The target is a HicA-related toxin-antitoxin protein from Hyphomicrobiales.

Target sequence: MPLPGEDAGAPVPMSSKRLEKMRTNPRNDWTIEDIVKVCRDLGMNCHRPSSGSHYTVSSGFLVGALTVPYKRPIKPVYIRQLVSLADAHVRASSGGAGE

Starting nanobody, numbered sequentially along the chain: EVQLVESGGGLVQPGGSLRLSCAASDYTSSDSDMGWYRQAPGKGREFVAAINSKGSTRYADSVKGRFTISRDNSKNTVYLQMNSLRAEDTAVYYCAAVEIGDGFKLYWGQGTQVTVSS

Co-folded model of the target and the binder:
Amino acid sequence: MPLPGEDAGAPVPMSSKRLEKMRTNPRNDWTIEDIVKVCRDLGMNCHRPSSGSHYTVSSGFLVGALTVPYKRPIKPVYIRQLVSLADAHVRASSGGAGE
Amino acid sequence: EVQLVESGGGLVQPGGSLRLSCAASDYTSSDSDMGWYRQAPGKGREFVAAINSKGSTRYADSVKGRFTISRDNSKNTVYLQMNSLRAEDTAVYYCAAVEIGDGFKLYWGQGTQVTVSS
Repeated sequence: MPLPGEDAGAPVPMSSKRLEKMRTNPRNDWTIEDIVKVCRDLGMNCHRPSSGSHYTVSSGFLVGALTVPYKRPIKPVYIRQLVSLADAHVRASSGGAGE
Repeated sequence: EVQLVESGGGLVQPGGSLRLSCAASDYTSSDSDMGWYRQAPGKGREFVAAINSKGSTRYADSVKGRFTISRDNSKNTVYLQMNSLRAEDTAVYYCAAVEIGDGFKLYWGQGTQVTVSS
């Protein structure tokens, strides 16, 4: 008998509790590790260049990318930018309905 | 407001080539990303290629090795060279630009039709 969770065959839905906390409180003490975890949860690309103090956050479904300095705490403007990109990413990846 | 004007679409046979151009006007950000999406009939809009202001590129797996994106920053113009075209490349191709400020905002052109048919 297959296990109940394995019958679903799908990973956790493309959502992130951390992203929702970021949306409601972008001024919290957010770190680059928080951003990396959001990206992993949602299937976004998060890449550190070989040199420098920035991460690049992008989506395989979208044209744009964000450059985020990793100095703690991450300034609220970057958290808001991340939330906006993540929302666009989820919409683009969830079936391509074009709405 | 940013305006994007695509050109270069048309009808081409399988295996042929086409070069799309997109000029951006009223663009106020030098750190902008530009790129291309496409939409085939009955399907959602699909990412094709992107290029940043420094020339770094990304491609959808379905077009890697066949399509090349490039840009001329002095003209705020992006190009898509499409080689080895296939019937499944038939779509309306949309230029896109990203403006990043307090959020992440996408701008779209009106699109140019590419039809690959024997």

All structures and binding effects here are computed estimates that experiments would have to confirm.

Note on S53R+F104Y: predicted binding goes up sharply. In CDR3, F104 lies against target G64, L66, S84 and L85, while Y104 settles against L62, L85 and A88, bridging a target loop and helix. Binder I100 gains contact with target G64 and A65, though binder D102 loses its salt bridge to target R80. Position 53, in CDR2, has no lasting contact as serine or arginine. The tyrosine is therefore the likelier cause, but the pair is not separated. Both substitutions enter the baseline.

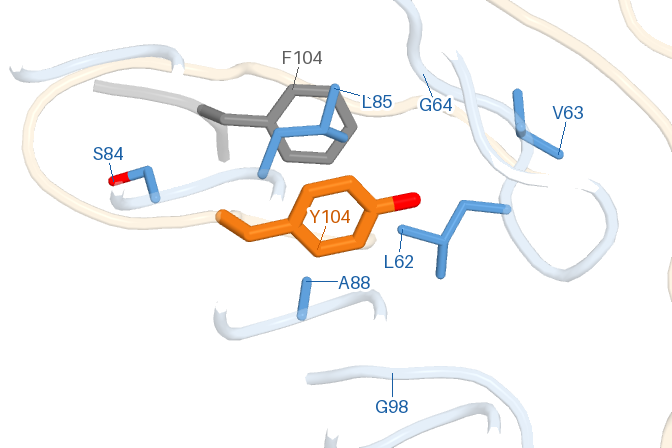
F104Y near target L62, L85 and A88, with the old side chain gray, the new one orange and target residues blue. In every panel, a dashed line is a polar contact in that particular model; the text goes by what most predictions agree on, which may be fewer bonds.

Were the binder to take on Y104T, the predicted result would be a large loss of binding. Threonine hydrogen-bonds to target S84 but gives up the ring's contacts with L62, L85 and A88. A small polar residue seems a poor substitute for covering this nonpolar patch.

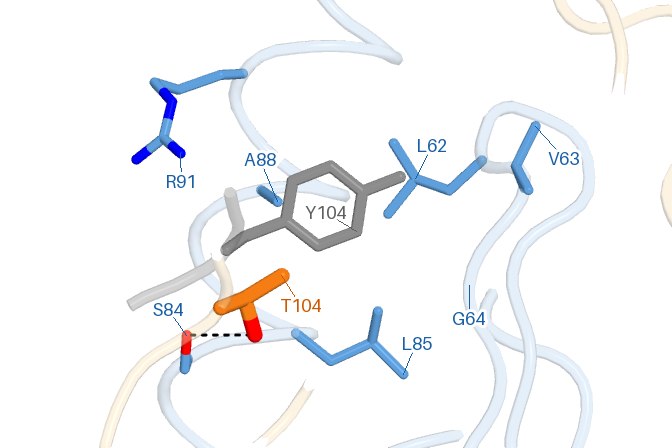
Y104T near target L62, S84, L85 and A88.

Binding-wise, the D33V mutant is predicted to be badly impaired. In CDR1, D33 rests on target G64 and hydrogen-bonds to the backbone of A65. Valine touches V63 and G64, but its side chain cannot make that bond. The binder shifts, and its R58 loses hold of target S58 and S59, suggesting that the aspartate helps set the pose.

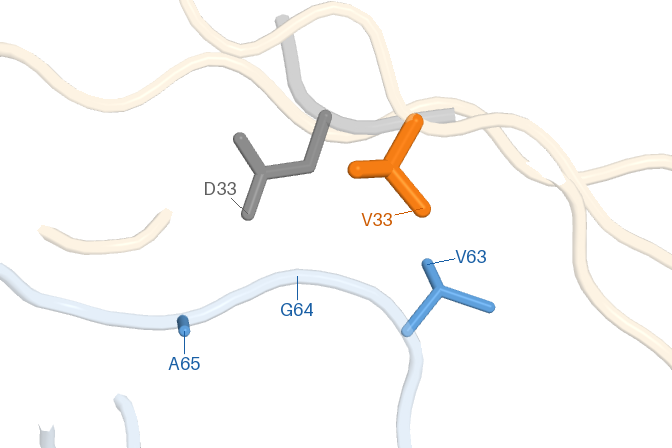
D33V beside target V63, G64 and A65.

Note on D33V+Y104T: predicted binding goes down steeply. No reliable pose emerges, consistent with removing both the bond to target A65 and the ring on target L85, each a costly substitution alone.

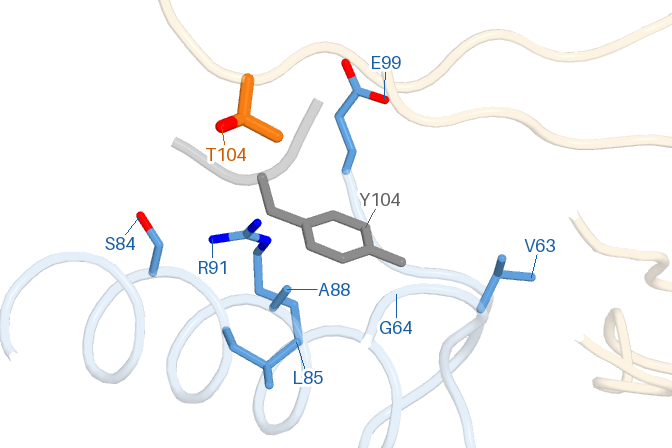
Y104T near target S84, L85 and A88, with the mutant laid onto the baseline pose.

With G101Y+Y104F, the expected result would be a large loss of binding. In CDR3, G101 has a backbone hydrogen bond to target S84, whereas Y101 finds no stable partner. F104 touches target G64, S84 and L85 but leaves L62 and A88. Lost glycine flexibility or the missing hydroxyl could each be responsible.

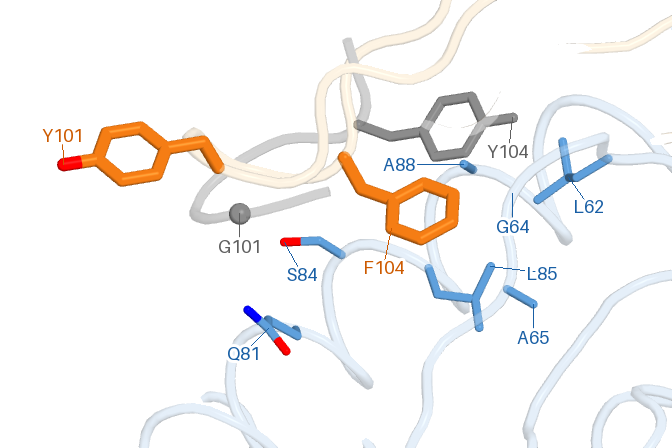
G101Y+Y104F near target L62, Q81, S84, L85 and A88.

For binding, the Y104R mutant is predicted to be severely impaired. The modelled complex is too uncertain to assign contacts. A flexible, charged side chain probably suits target L62, L85 and A88 much less than a flat ring does.

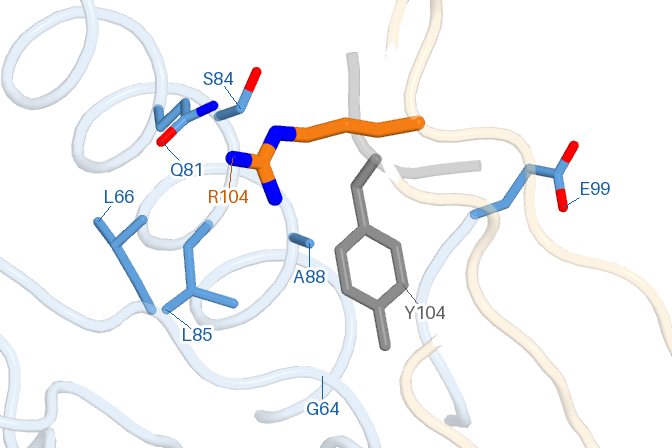
Y104R near target S84, L85 and A88, with the mutant laid onto the baseline pose.

Note on D102N: predicted binding goes up. This CDR3 aspartate, already without its salt bridge, has a backbone hydrogen bond to target S84, while asparagine only grazes that residue. The contacts do not explain the gain, though shedding an unpaired charge may help. N102 joins the baseline.

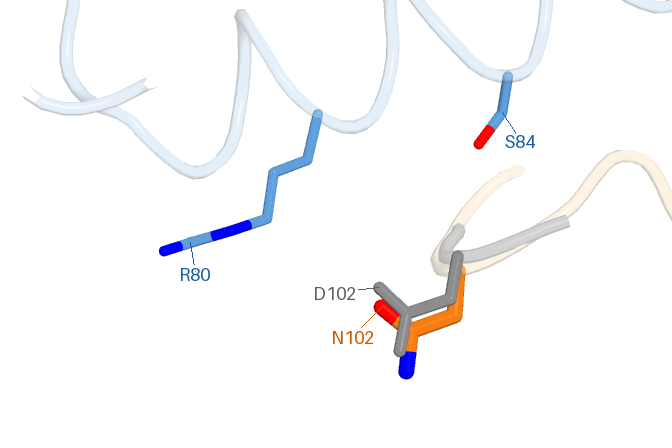
D102N near target R80 and S84.

Were the binder to adopt R58H+V98L, predicted binding would fall substantially. In CDR2, R58 lies on target S58 and hydrogen-bonds to the backbone of S59, L62 and V63. The shorter histidine keeps all but the V63 bond. In CDR3, V98 touches target V63 and G64, and leucine keeps only V63. Both substitutions thin the grip on the same loop, so either may contribute.

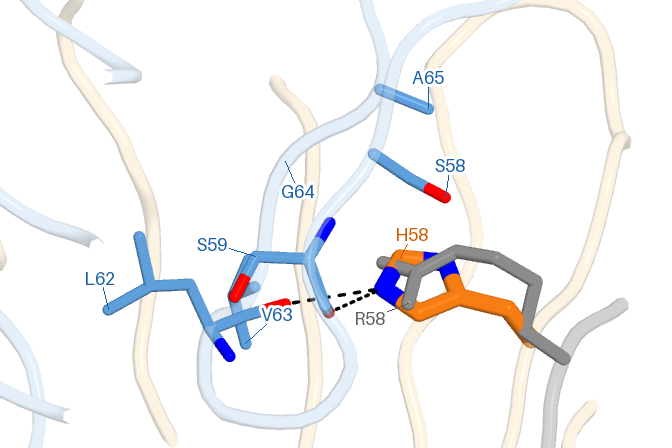
R58H beside target S58, S59, L62 and V63.

Binding-wise, the A96V+L106E mutant is predicted to be improved. Both positions flank the CDR3 tip and make only glancing contact: 96 with target V63 before and after, and 106 with target P4 as leucine and L62 as glutamate. Binder Y104 gains contact with target G64, while binder G101 and G103 lose backbone bonds to target S84. The benefit may come indirectly from reseating CDR3. Both substitutions are carried forward.

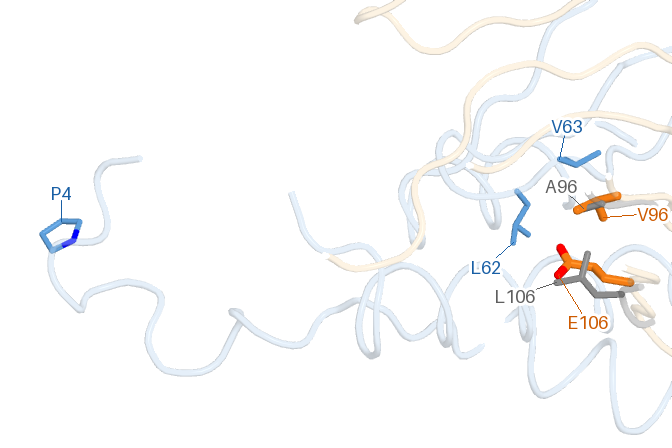
A96V+L106E near target P4, L62 and V63.

Note on V98Q+G103K: predicted binding drops sharply. The mutant has no dependable pose. Glutamine puts a polar group where valine meets target V63 and G64, and lysine adds bulk and charge at a CDR3 glycine that only brushes target S84. Either could be disruptive.

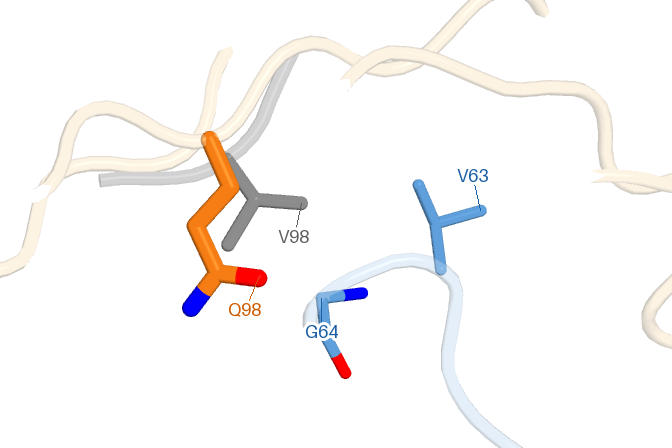
V98Q near target V63 and G64, with the mutant laid onto the baseline pose.

Were the binder to take on D33Q+A50V, a large loss of binding would be expected. Glutamine keeps the bond to target A65 but loses contact with G64. In CDR2, A50 touches target V63, and V50 here does not. The binder shifts, and its framework residue Y37 loses contact with target L62 and its bond to the V63 backbone. The larger side chains may push the loop out of register.

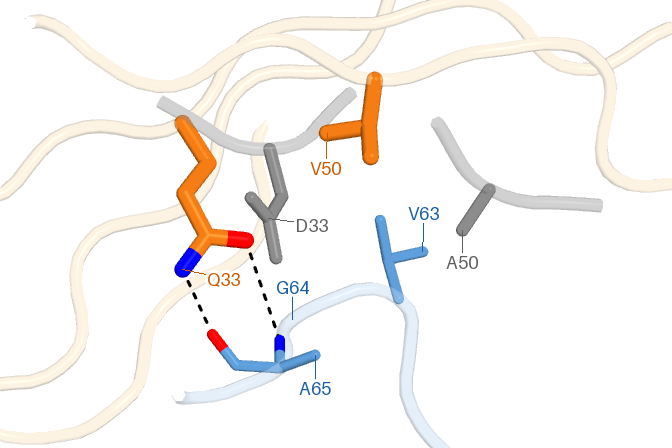
D33Q+A50V beside target V63, G64 and A65.

In predicted binding, the Y104A+E106L mutant is heavily impaired. No trustworthy pose is found. Baseline Y104 touches target L62, G64, S84, L85 and A88 and hydrogen-bonds to the G64 backbone, a reach alanine cannot match. That probably matters more than restoring leucine at the peripheral position 106.

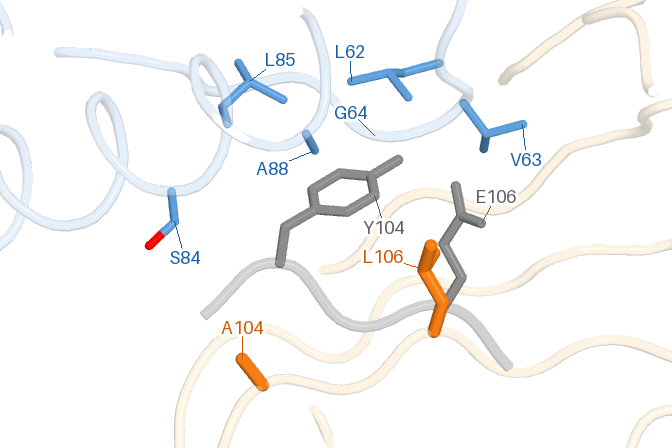
Y104A+E106L near target L62, G64, L85 and A88, with the mutant laid onto the baseline pose.

Note on I100F+G103L: predicted binding stays about level. In CDR3, I100 touches target L85, and phenylalanine extends this to A65, L66 and Q81. L103, like the glycine, just skims target S84. Bulk appears tolerated here, but the added contacts bring no net gain, and the baseline stands.

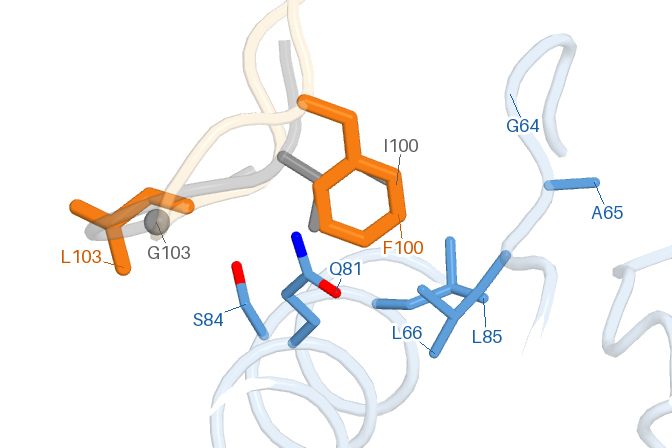
I100F+G103L near target A65, L66, Q81, S84 and L85.

Were the binder to carry A50V alone, the predicted result would be a loss of binding. Both residues touch target V63, so the contacts offer no explanation, though a branched side chain may crowd the site. The loss is milder than with D33Q+A50V, suggesting that D33Q adds its own cost.

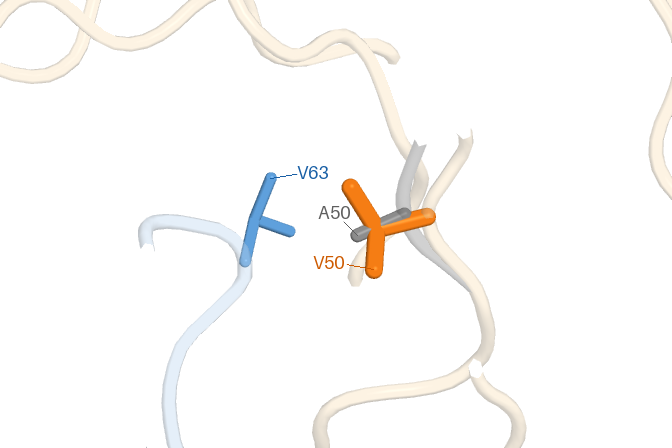
A50V beside target V63.

Binding-wise, G101Y+Y104F on the current baseline is predicted to be impaired. Position 101 only grazes target Q81 as either residue. F104 keeps all the tyrosine's packing partners but loses the hydrogen bond to the target G64 backbone. This points to a role for the hydroxyl, although G101Y may share the cost.

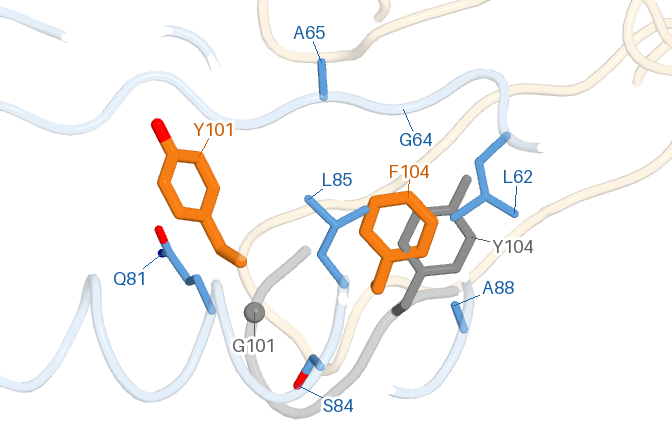
G101Y+Y104F near target G64, Q81, L85 and A88.

Note on R58Q+V96R: predicted binding goes down a long way. The pose is too uncertain to interpret. Glutamine is unlikely to reproduce arginine's bonds to target S59, L62 and V63, and R96 introduces a long, charged side chain near that same valine.

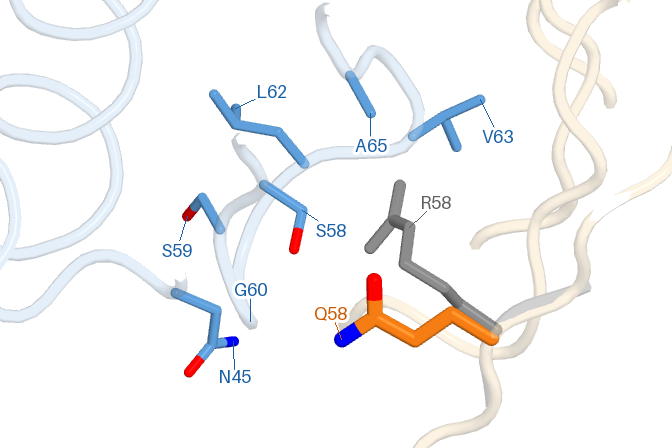
R58Q near target S58, S59, L62 and V63, with the mutant laid onto the baseline pose.

With R58P+Y104F, the predicted result would be a major loss of binding. Proline cannot donate hydrogen bonds and keeps none of arginine's contacts with the target loop. F104 still touches target L62, S84, L85 and A88 but loses G64. Since most of the ring's packing survives, position 58 is the likelier main cause.

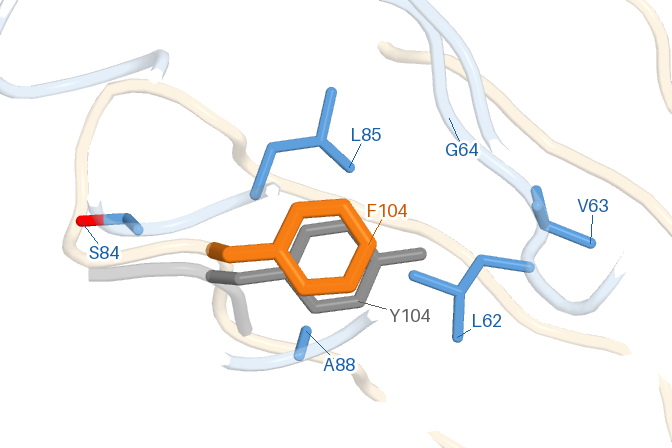
Y104F near target L62, G64, L85 and A88.

As for binding, the R58Y mutant is predicted to be strongly impaired. Tyrosine loses arginine's backbone bonds and only brushes target T67. The binder shifts, breaking the bonds from its D33 to target A65 and its Y37 to target V63. This lone substitution suggests that arginine's reach and multiple donors anchor the pose.

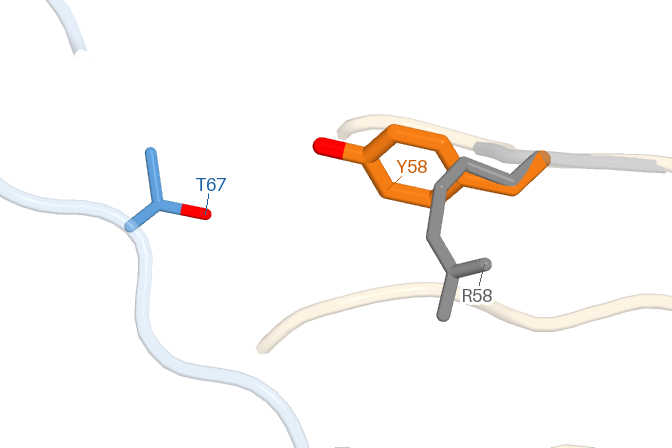
R58Y near target T67, with the old binder laid onto the new pose.

Note on A50I+Y104T: predicted binding goes down markedly. No credible pose results. The pair enlarges the residue facing target V63 and removes the ring from target L62, L85 and A88, echoing the separate losses with A50V and Y104T.

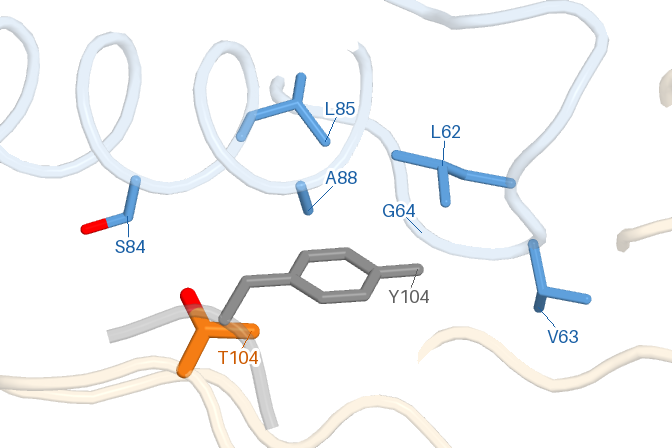
Y104T near target L62, L85 and A88, with the mutant laid onto the baseline pose.

The best design carries S53R+A96V+D102N+F104Y+L106E. It has a confidently modelled interface and is predicted to bind far better than the starting nanobody.

Final sequence: EVQLVESGGGLVQPGGSLRLSCAASDYTSSDSDMGWYRQAPGKGREFVAAINRKGSTRYADSVKGRFTISRDNSKNTVYLQMNSLRAEDTAVYYCVAVEIGNGYKEYWGQGTQVTVSS

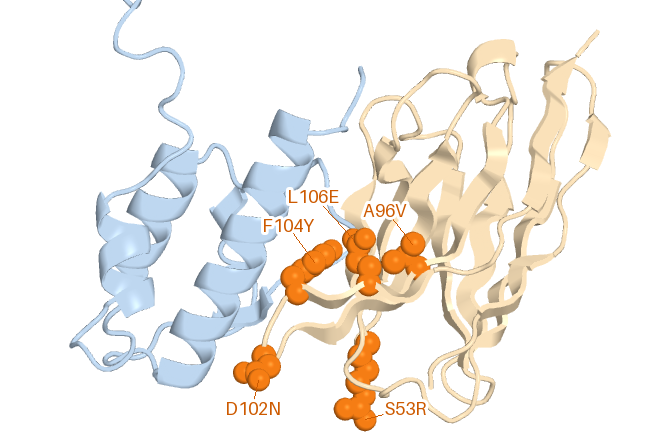
The final complex, with the target pale blue, the binder pale orange and the side chains that differ from the start as orange spheres.

The predictions favor a binder that grips the target's S59 to A65 loop through backbone hydrogen bonds, supplied by binder R58, D33 and Y37. Around these they favor close nonpolar packing: framework F47 along target G60 to V63, a small A50 against V63, and V98 against V63 and G64. Binder position 104 is best served by an aromatic ring, apparently tyrosine, spanning target L62 and the helix face at S84, L85 and A88 while bonding to G64. A hydrophobic residue at binder 100 adds contact with target L85, and neutral asparagine is preferred to aspartate at binder 102.

The predictions disfavor replacing binder R58 or D33, enlarging A50, and putting a small or charged residue at 104. Extra contacts alone do not ensure better predicted binding, and gains can come from positions at the edge of the interface when its central anchors are kept.